Scientist: The target is diaminohydroxyphosphoribosylaminopyrimidine deaminase / 5-amino-6-(5-phosphoribosylamino)uracil reductase from Pseudomonadota: MSFRPSRRRDRRMMGRAHSLARLNHGLTGINPSVGCIILDSDGHVVGAGVTGLGGRPHAEEVALDEAGAAARGGTAYVTLEPCRERSQGGKSCSVKLLEAGIARVVCAIDDPHPVANGGIRALRDAGIEVRIGLGQRESRRLYRKFFASLL

The starting nanobody, numbered sequentially, is: QVQLVESGGGLVQAGGSLRLSCAASGATFSGAIFTWFRQAPGKEREFVAAVPWEVPVGTYLPSVKGRFTISRDNAKNTVYLQMSSLKPEDTAVYYCGGQSPSSYGYVTEADYWGQGTQVTVSS

The predicted pose of the binder on its target:
């Protein structure tokens, strides 16, 4: 463990995750376009992902697939809370982050959707450090329509 | 005032290649999204590809994925569209567009537009 997180780097990486999220915004069907950046334990970017066209795969899946074993001990930046519950035919993104050995998650905003919320709690219960709220204004604006559909 | 200037269009035979350039000037584009659109005669303008300023990951219209590559050179404030395996149906005016860092609209929308460059693919 030769790398310490910094607030300046966290801000920079979340900005990049939001740039990814905006890339497919409007092209992901009913799912929000989420961005994800993965740093290895040394602070190098080893994975990047955005929600796929039509809403699948999830950004975390794409970023983790790219990072492979390099994700172990790393940090994931996500623009929306990783889902807690298993979607049809697969593991939830919070479970995938845990199984990949991610040590730290920086999340811009929690997901108020009943089926998806609780991912932050699940990650913390498993011993993963979670920072929430960095970039929250940006995610609130980006996901305004998605959150309004829940009200 | 932001200006986008496209170049690199022309006439090419089917199966050929072209590289389009979009030179951006006027302001720093940190956090911006750059997009290529095209409009064929009698059709609506359609999204082709987009790339964010700060991450080298692009997204593509499915019919061009694998044939077109969007990239950027941040030092030159320039975005490129490398087009290969061109088909007659790729014939269109290609427009460069940009979304400002504070834009939260859909990726298929743009705050700024270039004048367009004609690409004609002969069979």
């Amino acid at each position: 463990m030769s790398f310490r997180p910094s607030r300046r780097r966290d801000r920079r990486m979340m900005g990049r995750a939001h740039s990814l999220a905006r890339l497919n915004h409007g092209l992901t069907g009913i799912n929000p376009s989420v961005g994800c950046i993965i740093l290895d334990s040394d602070g190098h970017v080893v994975g990047a992902g955005v929600t796929g066209l039509g809403g699948r795969p999830h950004a975390e899946e794409v970023a983790l697939d790219e990072a492979g074993a390099a994700a172990r001990g790393g940090t994931a930046y996500v623009t929306l809370e990783p889902c807690r519950e298993r979607s049809q035919g697969g593991k939830s993104c919070s479970v995938k982050l845990l199984e990949a050995g991610i040590a730290r998650v920086v999340c811009a905003i929690d997901d108020p959707h009943p089926v998806a919320n609780g991912g932050i709690r699940a990650l913390r219960d498993a011993g993963i450090e979670v920072r929430i709220g960095l970039g929250q204004r940006e995610s609130r604006r980006l996901y305004r329509k998605f959150f309004a559909s829940l009200l | 005032q932001v200006q986008l200037v496209e170049s690199g269009g022309g006439l090419v035979q089917a199966g050929g290649s072209l590289r389009l350039s979009c030179a951006a000037s006027g302001a720093t584009f940190s956090g911006a999204i750059f997009t290529w659109f095209r409009q064929a005669p009698g059709k609506e303008r359609e999204f082709v590809a987009a790339v964010p300023w700060e991450v080298p990951v692009g997204t593509y219209l499915p019919s061009v994925k694998g044939r077109f590559t969007i990239s950027r050179d941040n030092a030159k404030n320039t975005v490129y569209l490398q087009m290969s395996s061109l088909k007659p149906e790729d014939t269109a005016v290609y427009y460069c567009g940009g979304q400002s860092p504070s834009s939260y609209g859909y990726v298929t929308e743009a705050d700024y537009w270039g004048q367009g460059t004609q690409v004609t693919v002969s069979s």

Colleague: All structures and outcomes here are computed, not measured by experiment.

Scientist: Describe the change in predicted affinity from the binder substitution Val55→Ile.

Colleague: It holds steady. Both side chains at this CDR2 position rest against the target's helical Arg16 and Leu20, so the extra carbon finds no new partner. Val55 stays.

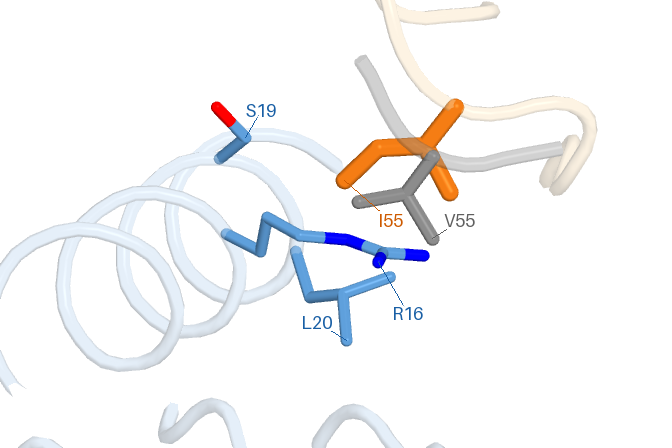
Val55→Ile beside Arg16, Ser19 and Leu20, with the old side chain gray, the new one orange and target residues blue. Throughout, dashed lines are the polar contacts of just the one model drawn; only those that persist from model to model count as bonds in the text.

Scientist: I'm worried Ala50→Ile with Tyr106→Asp might wreck binding. Should I be?

Colleague: Yes, binding is predicted to worsen sharply, with no reliable pose to inspect. Ala50 in CDR2 grazed target Leu23, and Tyr106 in CDR3 covered the target loop at His25 and Gly26. Crowding at the first or charge at the second could be responsible.

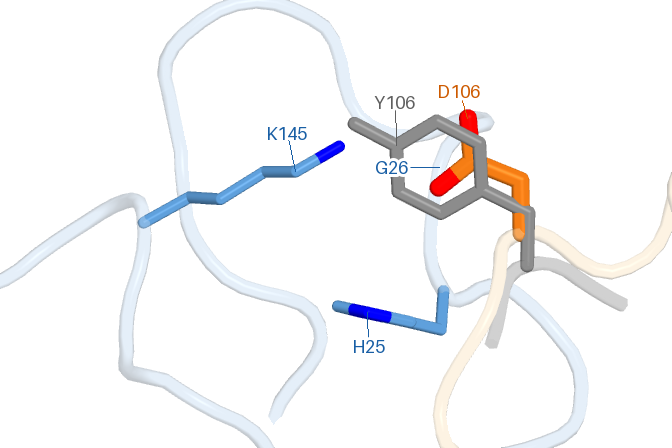
Tyr106→Asp with target His25, Gly26 and Lys145.

Scientist: Following Gly31→Asn, how does the binder compare with the running best?

Colleague: It is predicted to bind comparably, so the starting design stands. This CDR1 residue hydrogen-bonds to target Arg22 through its backbone, which either amino acid can do.

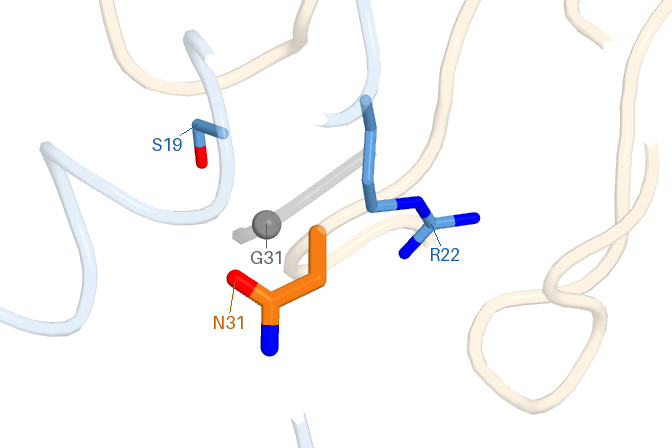
Gly31→Asn with target Ser19 and Arg22.

Scientist: Does Glu54→Ile with Val107→Leu hurt binding?

Colleague: Yes, predicted binding suffers badly. Glu54 skimmed target Arg16 and Ser19, while Val107 nestled against target Leu23 and Leu27 and bonded backbone to backbone with His25. Without a dependable pose, the cause is unclear.

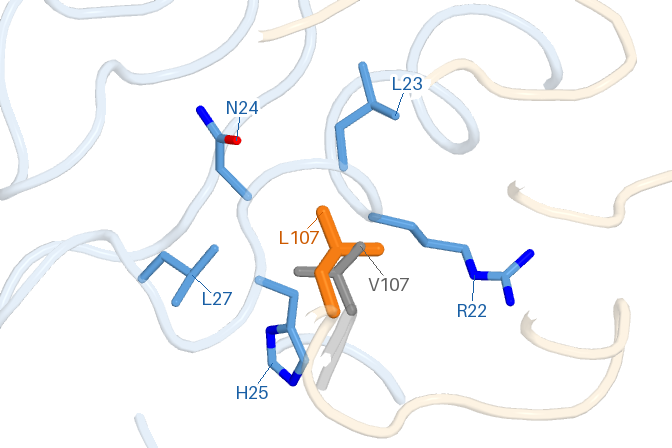
Val107→Leu with target Arg22, Leu23, Asn24, His25 and Leu27.

Scientist: Is the effect of Ala50→Leu with Glu54→Gln positive, negative or null?

Colleague: Negative for predicted affinity, again with an uncertain pose. Leucine may crowd target Leu23, or removing a negative charge near target Arg16 may be costly.

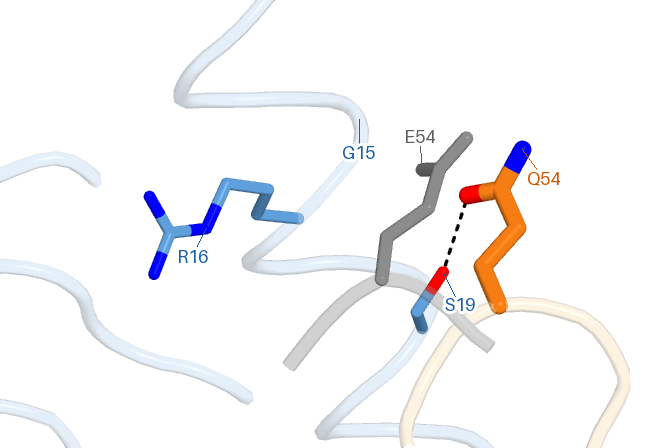
Glu54→Gln with target Gly15, Arg16 and Ser19.

Scientist: What happens to predicted affinity with Gly31→Asn, Ile33→Val, Glu54→Asp and Ser100→Asp?

Colleague: It rises, making this the running best. Val33 touches target Leu23 as well as Arg22, the shorter Asp54 hydrogen-bonds to target Ser19, and binder Tyr104 now leans on Arg22. Positions 31 and 100 lose their backbone bonds to Arg22, though the added negative charge may suit that arginine. No single substitution can take the credit.

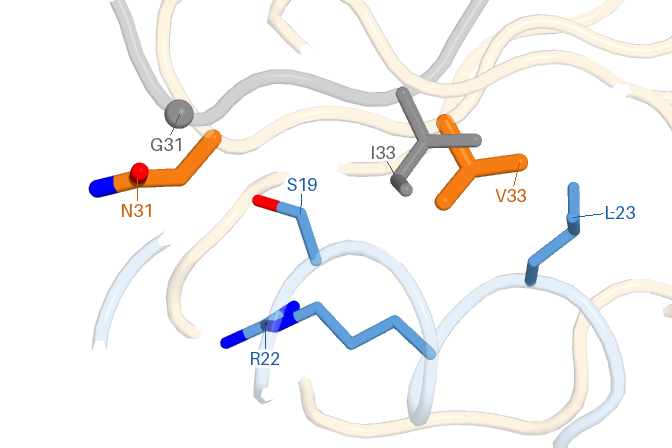
Ile33→Val and Gly31→Asn with target Ser19, Arg22 and Leu23.

Scientist: Should I worry about Pro52→Ala?

Colleague: No, it is predicted to enhance binding, and we keep it. Alanine touches target Ser19 and Leu23 more lightly than proline. Binder Thr108 leaves target Leu27, but Ala50 settles on target Leu23 and framework Phe47 reaches target Leu53. Removing the rigid ring may let CDR2 seat better.

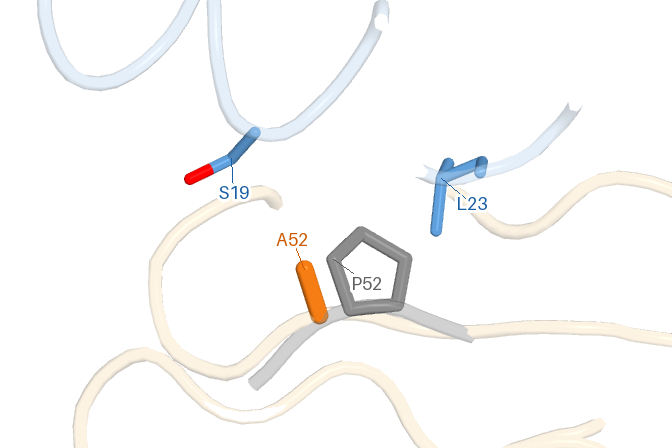
Pro52→Ala with target Ser19 and Leu23.

Scientist: After Val33→Glu, Ala50→Arg, Asp100→Glu and Tyr106→Phe, how does it compare?

Colleague: It is predicted to bind worse than the running best. Glu33 forms a salt bridge with target Arg22, Arg50 bonds to the backbone of target Leu23, and Phe106 adds target Lys145. But Glu100 drifts off the target, and binder Pro101 and Ser103 lose their backbone bonds to Arg22. The new polar contacts may not repay those losses.

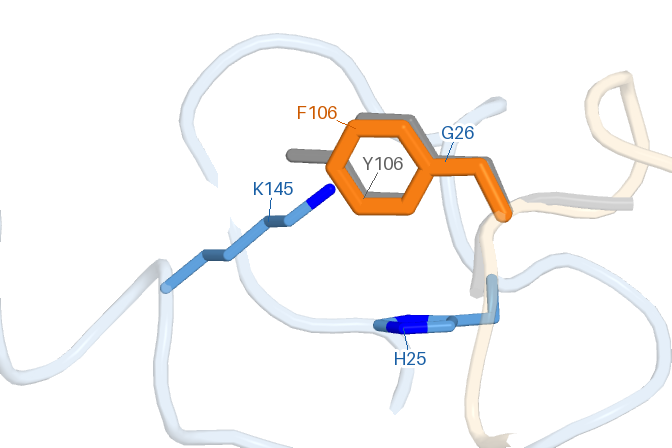
Tyr106→Phe with target His25, Gly26 and Lys145.

Scientist: Does Pro101→Tyr with Tyr106→Pro hurt binding?

Colleague: No, the pair is predicted to help and carries forward. Tyr101 retains the backbone bond to target Arg22. Pro106 gives up target His25 but stays on Gly26, and binder Tyr104 gains a hydrogen bond to target Glu138. Relocating the proline may shape CDR3 more favorably.

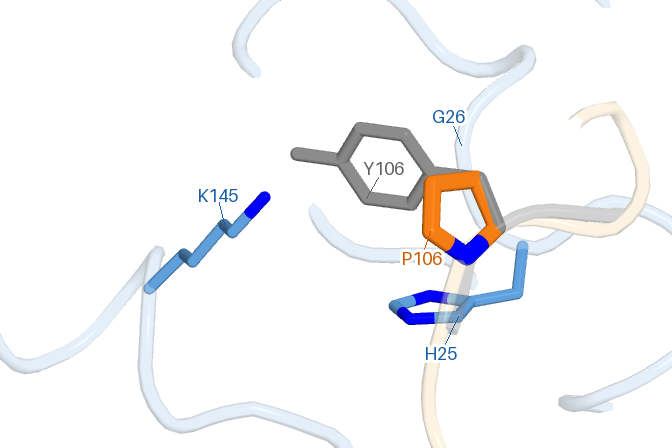
Tyr106→Pro with target His25, Gly26 and Lys145.

Scientist: Are Val33→Tyr, Val55→Tyr, Tyr101→Phe and Ser103→Glu together positive, negative or null?

Colleague: Strongly negative in the prediction, and no trustworthy pose emerges. The valines lay against target Arg22, Arg16 and Leu20, where large rings might not fit. Positions 101 and 103 both made backbone bonds to Arg22, which may also be disturbed.

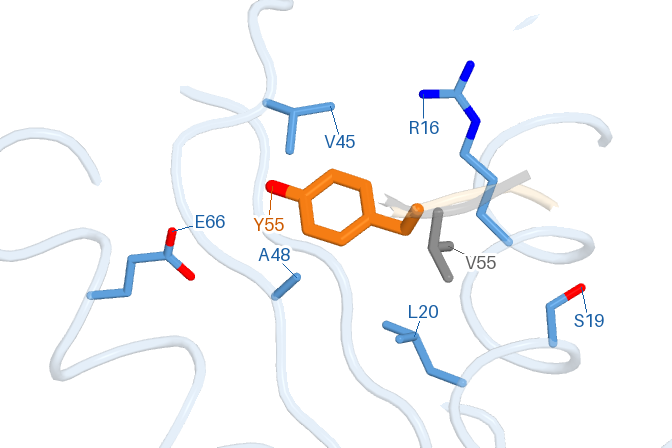
Val55→Tyr with target Arg16, Ser19, Leu20, Val45, Ala48 and Glu66.

Scientist: Describe the change from Thr28→Ile with Val55→Ile.

Colleague: Predicted affinity stays about level, so neither is kept. Position 28 in CDR1 has no lasting target contact either way. Ile55 stays on target Leu20 and trades Arg16 for Ile37, apparently an even exchange.

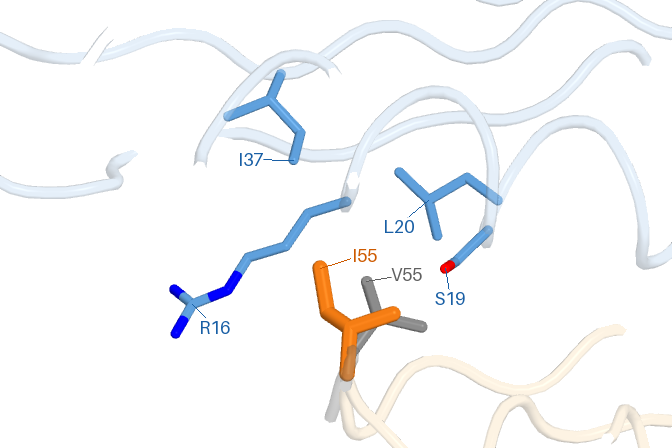
Val55→Ile with target Arg16, Ser19, Leu20 and Ile37.

Scientist: Could Thr59→Val, Asp100→Tyr, Val107→Leu and Thr108→Ile wreck binding?

Colleague: They are predicted to weaken it. Val59 lacks the hydroxyl that let this CDR2 position hydrogen-bond to target Asn24. Leu107 shifts from target Leu27 to Leu23, Ile108 loses its faint contact with Leu27, and Tyr100 only brushes target Arg22. The extra hydrophobic bulk seems to gain little.

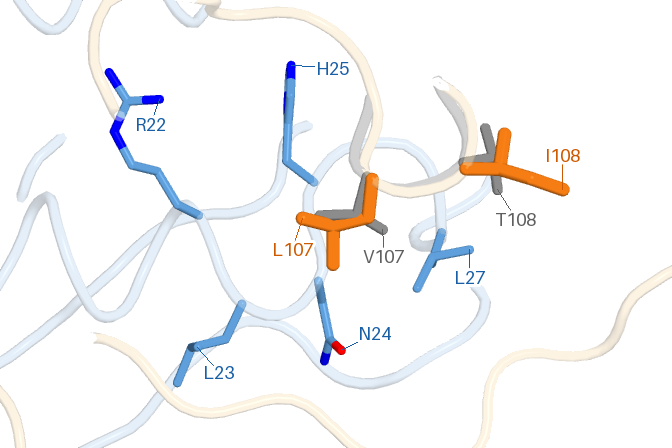
Val107→Leu and Thr108→Ile with target Arg22, Leu23, Asn24, His25 and Leu27.

Scientist: Following Pro106→Arg and Val107→Asp, how does it compare with the running best?

Colleague: It is predicted to bind far worse. The pose shifts: Asp107 makes a salt bridge with target Arg144 but abandons His25 and Leu27, while Arg106 finds no stable partner. Binder Tyr101 and Ser103 also release target Arg22. The salt bridge seems a poor replacement for those backbone bonds.

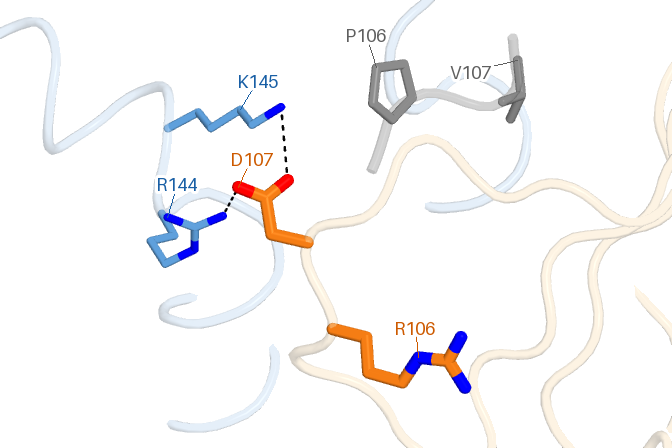
Val107→Asp and Pro106→Arg with target Arg144 and Lys145, the old binder laid onto the new pose.

Scientist: Does Val55→Trp with Val107→Ser hurt binding?

Colleague: Yes, predicted binding weakens. Trp55 spreads beyond target Arg16 and Leu20 onto Ile37, Val45 and Ala48. Ser107 retains the backbone bond to target His25 but loses Leu27. Wider coverage doesn't ensure a better fit, though either substitution could be at fault.

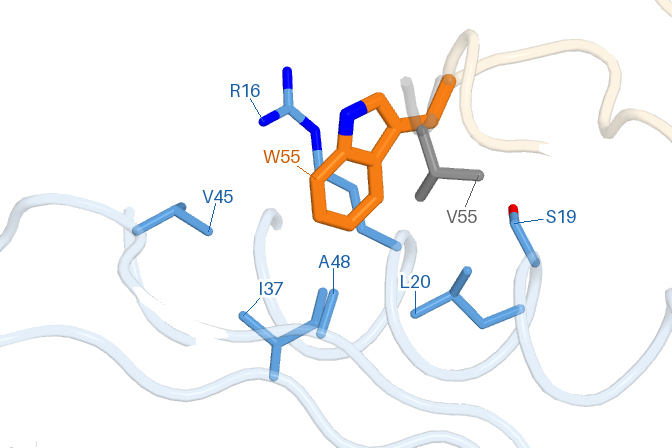
Val55→Trp with target Arg16, Ser19, Leu20, Ile37, Val45 and Ala48.

Scientist: Is Thr59→Glu with Asp100→Ala positive, negative or null?

Colleague: Negative, by prediction. Glu59 keeps the hydrogen bond to target Asn24 and adds Val50, while Ala100 still skims target Arg22, so the contacts don't explain it. Placing charge beside hydrophobic residues, or removing it near Arg22, might matter.

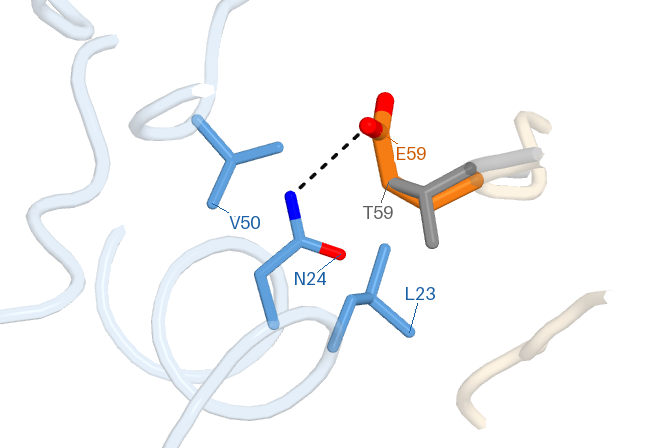
Thr59→Glu with target Leu23, Asn24 and Val50.

Scientist: What do Val55→Ile, Gly58→Ala, Tyr101→Gly and Val107→Ser do to predicted affinity?

Colleague: It rises, and all are carried forward. Ser107 gives up target Leu27 but adds hydrogen bonds to the backbone of Leu23 and His25. Ile55 moves from target Leu20 to Ile37 and Val45, still touching Arg16. Ala58 has no steady contact, and Gly101 loses the backbone bond to target Arg22, while binder Asn31 regains one and meets target Gly15. Ile55 was neutral earlier and Ser107 was in a losing pair, so context probably matters.

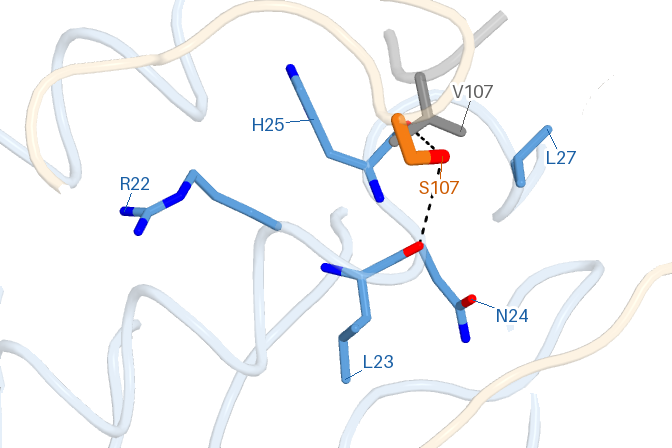
Val107→Ser with target Arg22, Leu23, Asn24, His25 and Leu27.

Scientist: I'm uneasy about Thr28→Ile, Ala52→Pro, Asp100→Ser and Ser107→Val. Should I be?

Colleague: Yes, binding is predicted to fall steeply. Ile28 remains away from the target. Ser100 regains a backbone bond to target Arg22, and Val107 recovers Leu27, but serine's extra hydrogen bonds vanish. Pro52 loses target Ser19, and binder Asn31 and Asp54 leave target Gly15 and Arg16. Proline was already the poorer choice at 52, though it may not be solely responsible.

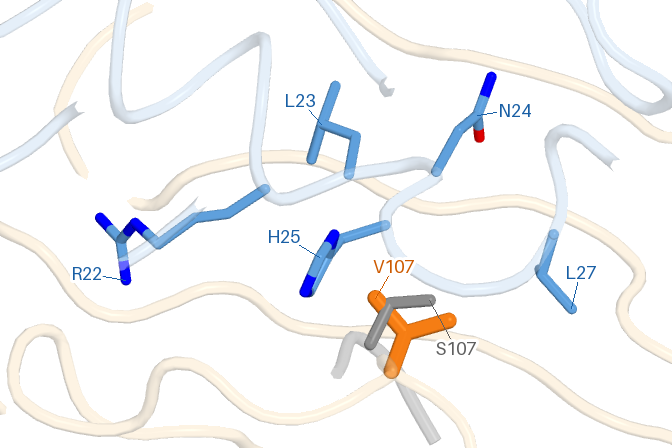
Ser107→Val with target Arg22, Leu23, Asn24, His25 and Leu27.

Scientist: Following Asn31→Gly, how does it compare with the running best?

Colleague: It is predicted to bind much worse. Glycine keeps the backbone bond to target Arg22, but loses asparagine's contact with Gly15 and its hydrogen bond to the Arg16 backbone. Binder Val33, Ala52 and Asp54 also lose contacts along that helix. Asparagine made no difference in the starting design, so its value seems to depend on the other substitutions.

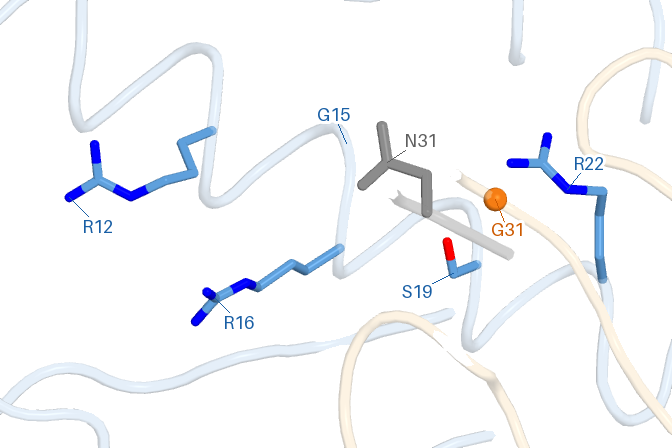
Asn31→Gly with target Arg12, Gly15, Arg16, Ser19 and Arg22.

Scientist: Which design is best overall?

Colleague: The one from the step that introduced Ala58 and Gly101. It has a confidently modelled interface and is predicted to bind far better than the start: QVQLVESGGGLVQAGGSLRLSCAASGATFSNAVFTWFRQAPGKEREFVAAVAWDIPVATYLPSVKGRFTISRDNAKNTVYLQMSSLKPEDTAVYYCGGQDGSSYGPSTEADYWGQGTQVTVSS

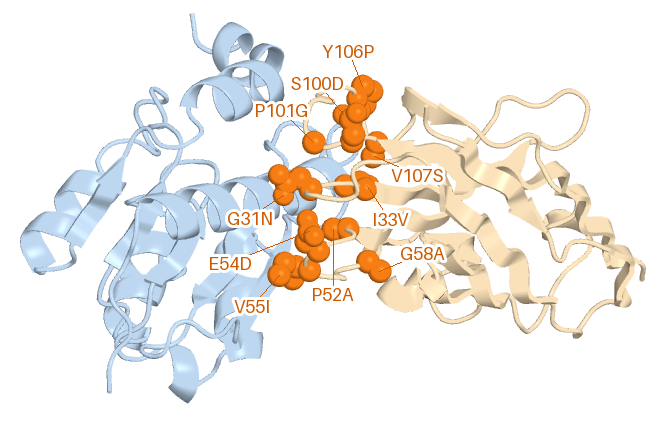
The final complex, with the target pale blue, the binder pale orange and side chains that differ from the start as orange spheres.

Scientist: What does this target want from a binder?

Colleague: The predictions favor a close fit along the target's Gly15 to Asn24 helix and the loop after it. On the binder, the clearest evidence supports Asn31, which bonds to the helix backbone, and small Ala52 against target Ser19 and Leu23.

Support for the rest comes from contacts and combined substitutions. Compact hydrophobic Val33, Ile55 and Val57 cover the helix and neighboring nonpolar residues, and acidic Asp54 sits by target Arg16. Hydroxyl-bearing Thr59 bonds to target Asn24, and Ser107 to the backbone of target Leu23 and His25. Aromatic Tyr104, never substituted, lies on target Glu138, Arg141 and Leu142.

The predictions disfavor proline at 52 and, in the final context, glycine at 31. More tentatively, avoid larger residues at 50, aromatic rings at 55, leucine at 107, charges at 106 or 107, and salt bridges gained at the expense of backbone hydrogen bonds.